# Fitting a helical minibinder to a DSBA-like thioredoxin domain

The chemical problem at this site was to cover exposed leucines and a proline-rich loop while accommodating the long, positively charged side chains around them. The target was a DSBA-like thioredoxin domain-containing protein from Parvularcula, and the binder was a 64-residue miniprotein that approached it with two helices.

Target sequence: MTDLRIYFHPRSPYSRLGLHIVRQERLAERADLSVHVFEGPPEGTAFLNPTDSKPKLRYILQDAPRMTLRAGLAIAPPLRPEPDYAAGIAAFYQAREQGKGLDFAIALSDARWGRSADIADESVLQECAEEAGVELGGGTDTEAHRAEDRAWISKDQVFGVPFAVIDRSGKTEPFWGQERFALIAESLIEG

Starting binder: MSKKEEKEEKEEILKEAEKFMKKFSKVYNKIMEKNSGNPKIRRKVIRLFLAFWDRFIEIYLKVA

All structures were computed, and every verdict on binding came from a prediction of interface quality, not a measurement. Each round modified the reference, meaning the best design up to that point, and was compared with it.

## Round 1: L14H/I57V

L14H/I57V was predicted to be strongly damaging. In the binder's first helix, Leu14 had rested against target Arg80, where His14 made no lasting contact. In the second, the shorter Val57 kept target Gln62 but lost target Leu61. The binder also shifted and lost its Glu11 salt bridge to target Arg80, so the cause was hard to localize.

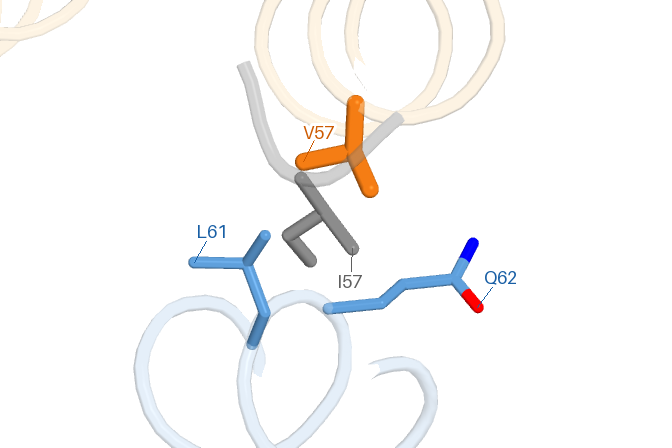
I57V near target Leu61 and Gln62, with the old binder overlaid on the new pose, the old side chain gray, the new one orange and target residues blue. In every panel, a dashed line is a polar contact in that particular model; the text follows the consensus of the predictions, so the two can differ.

## Round 2: M21L/L50M

Predicted binding was greatly reduced by M21L/L50M. Binder Met21 had lain against target Pro77, and binder Leu50 against target Leu69. Both replacements were hydrophobic, yet the variant could not be placed reliably, hinting that shape mattered at one or both positions.

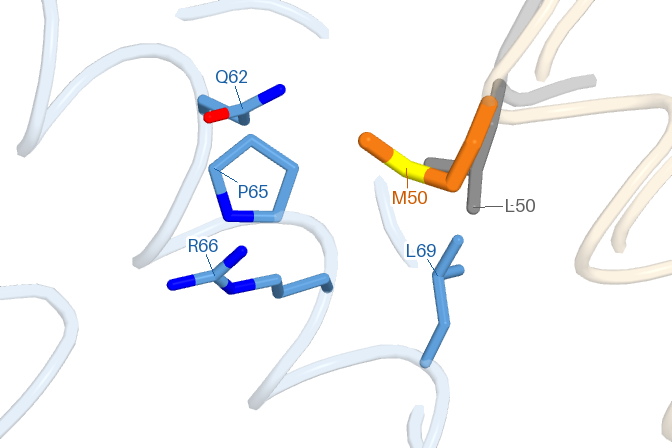
L50M with target Gln62, Pro65, Arg66 and Leu69.

## Round 3: E58R/A64G

The calculation strongly disfavored E58R/A64G. Binder Glu58 and Ala64 had only grazed target Arg58 and Lys54, respectively, yet no dependable binding mode emerged. Repulsion between arginines was a plausible cause, though such faint contacts explained little.

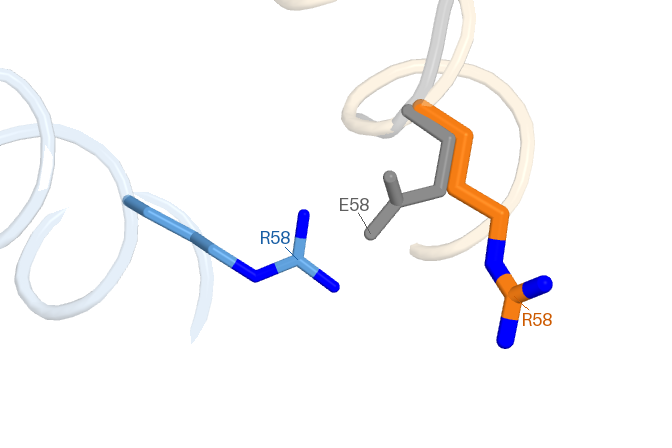
E58R beside target Arg58.

## Round 4: E11D/Y28R/Y60E

E11D/Y28R/Y60E was predicted to be deleterious. The shorter Asp11 lost the salt bridge to target Arg80, while Glu60 formed one in place of the tyrosine's packing against target Leu61 and Arg80. Arg28 kept target Leu69 and exchanged packing on target Ile75 for a hydrogen bond to its backbone, which binder Asn29 no longer bonded. The new polar contacts apparently did not repay the losses.

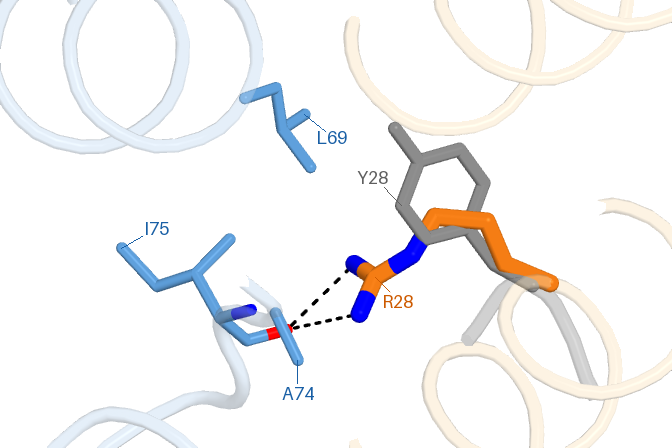
Y28R with target Leu69, Ala74 and Ile75.

## Round 5: L50I

L50I was predicted to be neutral. Isoleucine covered target Leu69 as leucine had, and binder Phe49 gained contact with the same residue. Either branched isomer seemed to suit this patch, and the starting design remained the reference.

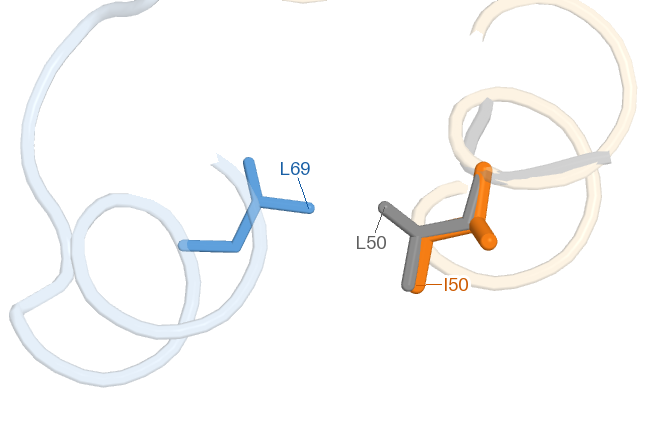
L50I against target Leu69.

## Round 6: Y60V/L61Y

With Y60V/L61Y, predicted binding was sharply reduced. Binder Tyr60 had spanned target Leu61 and Arg80. The binder's own Leu61 had nestled against target Leu57, Arg58 and Leu61, its backbone hydrogen-bonded to target Lys54. Shrinking one side chain and enlarging its neighbor may have spoiled this fit, but the variant's placement was too uncertain to tell.

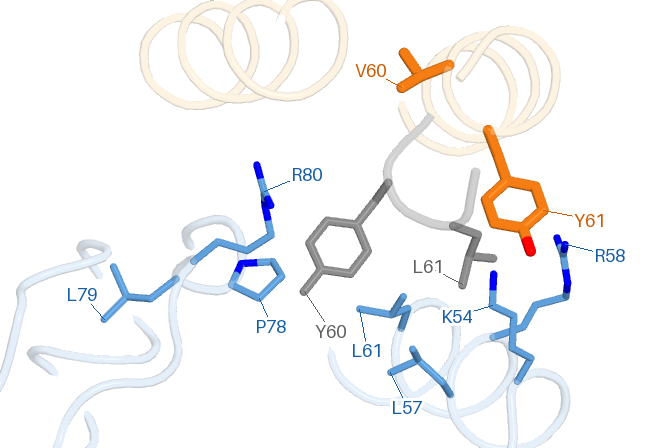
Y60V/L61Y overlaid on the earlier pose, near target Lys54, Leu57, Arg58, Leu61 and Arg80.

## Round 7: L14A/I57M

L14A/I57M was predicted to be severely deleterious and yielded no trustworthy complex. Alanine offered little to replace leucine against target Arg80, and flexible methionine may have fitted target Leu61 and Gln62 less well than isoleucine. As in round 1, the two positions changed together, so their effects could not be separated.

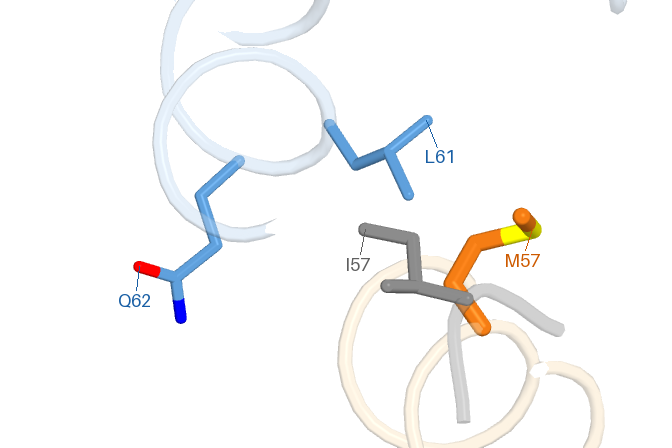
I57M beside target Leu61 and Gln62.

## Round 8: M21Q

M21Q was heavily disfavored by the calculation. This single change put a polar amide where methionine had met the nonpolar ring of target Pro77, and the binder no longer had a well-defined position. Together with round 2, it suggested a need for methionine's hydrophobicity and perhaps its reach.

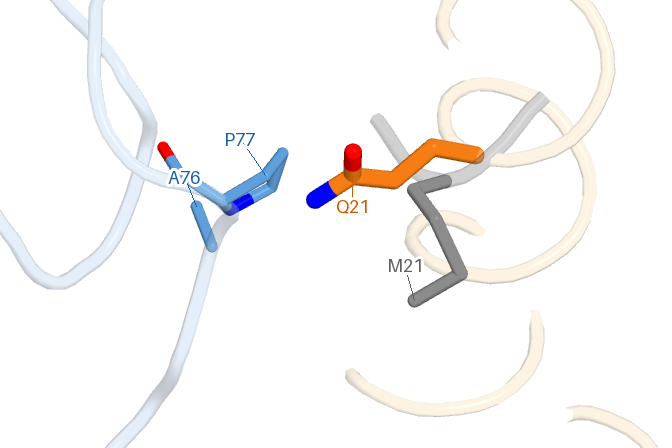
M21Q overlaid on the earlier pose, near target Ala76 and Pro77.

## Round 9: N29Y/E58D/A64W

Predicted binding was reduced by N29Y/E58D/A64W. Asp58 formed a salt bridge with target Arg58, and the terminal Trp64 lay against target Lys54 and Leu57. Tyr29 kept target Ala74 but lost asparagine's hydrogen bond to the target Ile75 backbone. Binder Ser25 picked up a bond to that backbone, so the contacts gave no clear reason for the decline.

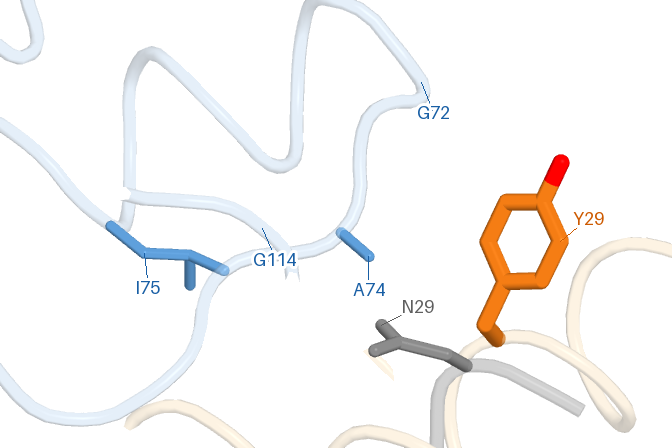
N29Y with target Gly72, Ala74, Ile75 and Gly114.

## Round 10: F49Y

F49Y was predicted to be advantageous and became the reference. The ring, on the binder's second helix, still lay against target Ile75, and the added hydroxyl showed no hydrogen bond to the target. Binder Leu50 gained target Arg66 and binder Leu61 packed against target Lys54, while binder Ser25 left target Ala76. The benefit may have come from a subtle reseating of the helix.

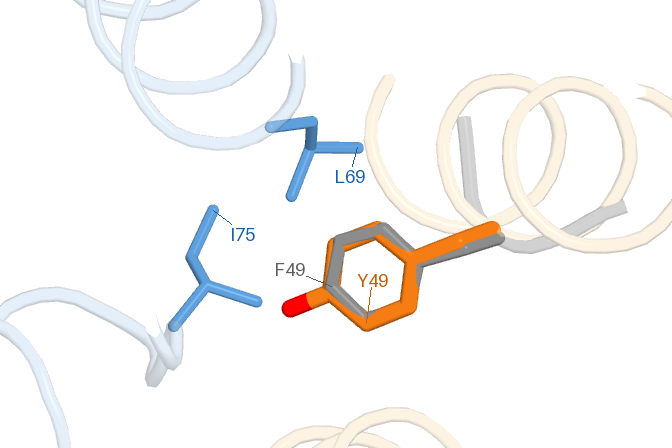
F49Y with target Leu69 and Ile75.

## Round 11: I13R/E18F/W53F

Predicted binding was improved by I13R/E18F/W53F, which was carried forward. Binder position 13 had no persistent target contact before or after. Phe18 gave up glutamate's salt bridge to target Arg80 and settled against target Pro77, Leu79 and Ser116. Phe53 kept target Pro65 and Pro77 but lost tryptophan's broader packing and its hydrogen bond to the target Leu61 backbone. Aromatic rings stack well on prolines, a possible explanation, although no change was tested alone.

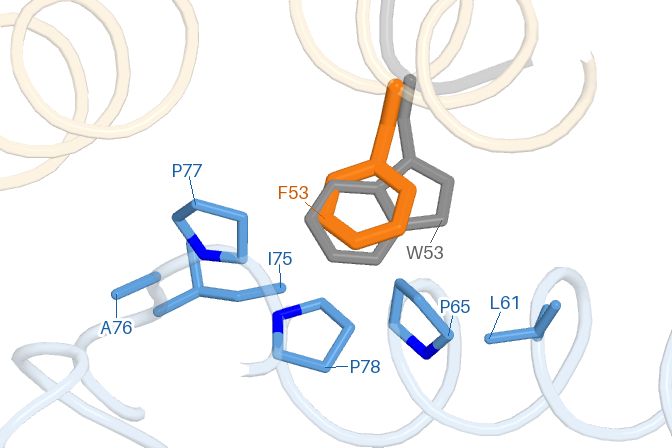
W53F among target Leu61, Pro65, Ile75, Ala76, Pro77 and Pro78.

## Round 12: I46W/Y49F/F56K

I46W/Y49F/F56K was predicted to be highly damaging, and no credible arrangement was found. Bulky tryptophan replaced the isoleucine against target Leu69, the gain from round 10 was reversed, and lysine replaced the ring covering target Pro77 and Pro78. Crowding and a charge on a nonpolar surface could both have contributed.

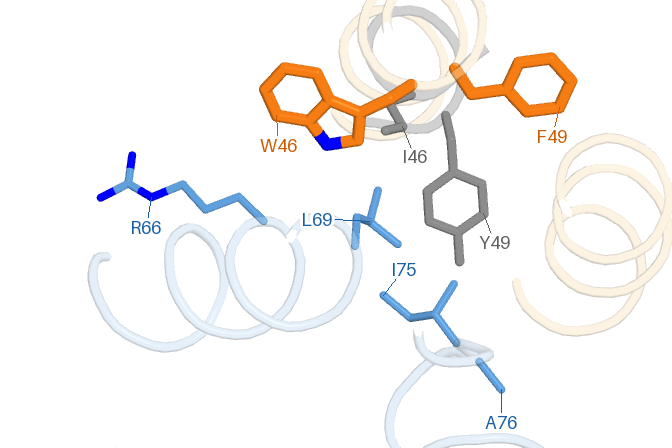
I46W/Y49F overlaid on the earlier pose, near target Arg66, Leu69, Ile75 and Ala76.

## Round 13: D54L

The calculation disfavored D54L. Binder Asp54 had scarcely reached target Gln62, whereas leucine packed against it. The added contact did not explain the result, though this polar edge may simply have suited a carboxylate better.

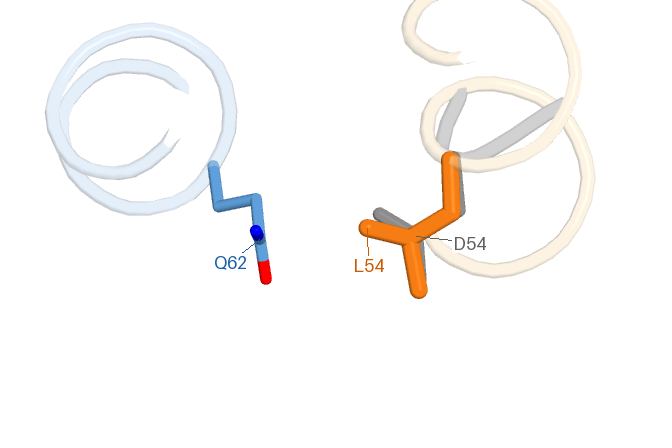
D54L beside target Gln62.

## Round 14: L14H/Y28H

L14H/Y28H was predicted to be beneficial and became the reference. His14 retained leucine's contact with target Arg80, unlike in round 1, suggesting that its effect depended on context. The smaller His28 kept target Leu69 but released Ile75. Elsewhere, binder Tyr60 gained target Pro78, and binder Val63 met target Arg80 through packing and a backbone hydrogen bond. Neither histidine could be credited individually.

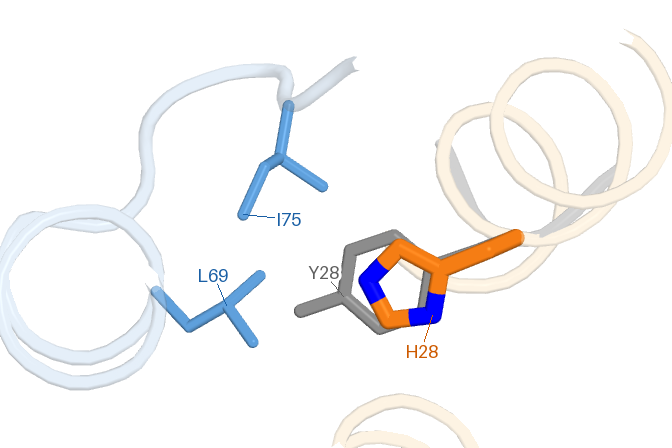
Y28H with target Leu69 and Ile75.

## Round 15: L50Y/F53M

Predicted binding was reduced with L50Y/F53M. Tyr50 kept target Arg66 and Leu69 but lost Pro65, while Met53 held Pro65 without reaching Pro77 or Pro78. Binder Phe18 moved off target Pro77 toward Arg80, which lost binder Glu11 and His14. Thinner coverage of the prolines was a likely cost.

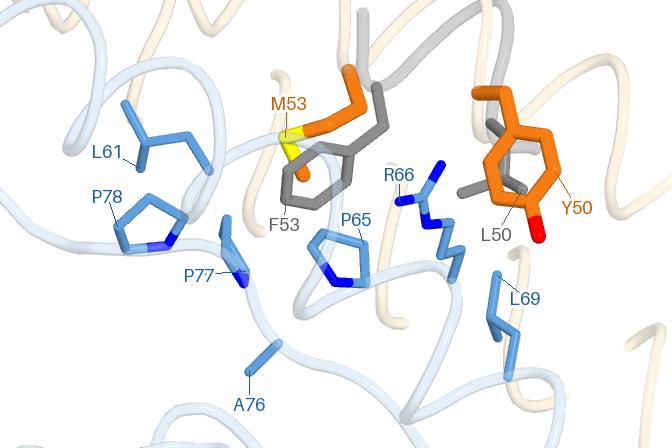
L50Y/F53M among target Pro65, Arg66, Leu69, Pro77 and Pro78.

## What the target asked of a binder

The best design came from round 14. It carried I13R/L14H/E18F/Y28H/F49Y/W53F, and its predicted binding was greatly improved over the start, with a confidently modelled interface.

Final binder: MSKKEEKEEKEERHKEAFKFMKKFSKVHNKIMEKNSGNPKIRRKVIRLYLAFFDRFIEIYLKVA

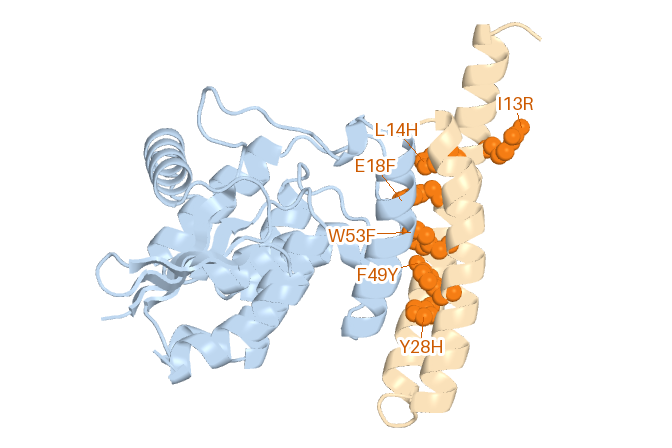
The final complex, with the target pale blue, the binder pale orange and side chains differing from the start as orange spheres.

The predictions favored nonpolar cover for target Pro65, Pro77 and Pro78, supplied by binder Met21 and aromatic rings at 18, 53 and 56. Around target Leu69 and Ile75, the preferred binder had Tyr49, Ile46, His28 and a branched aliphatic residue at 50, with Asn29 bonding to the loop backbone. Binder Ile57, Tyr60 and Leu61 covered target Leu61. Binder Glu11 and Glu58 paired with target Arg80 and Arg58, respectively, and binder His14 and Val63 flanked Arg80.

The calculation argued against glutamine at binder position 21 and leucine at 54. More tentatively, since the changes came in combinations, it disfavored positive charge at 56 or 58, large rings at 46, 50 or 61, and replacement of Ile57 or Tyr60. Extra contacts alone did not ensure better predicted binding.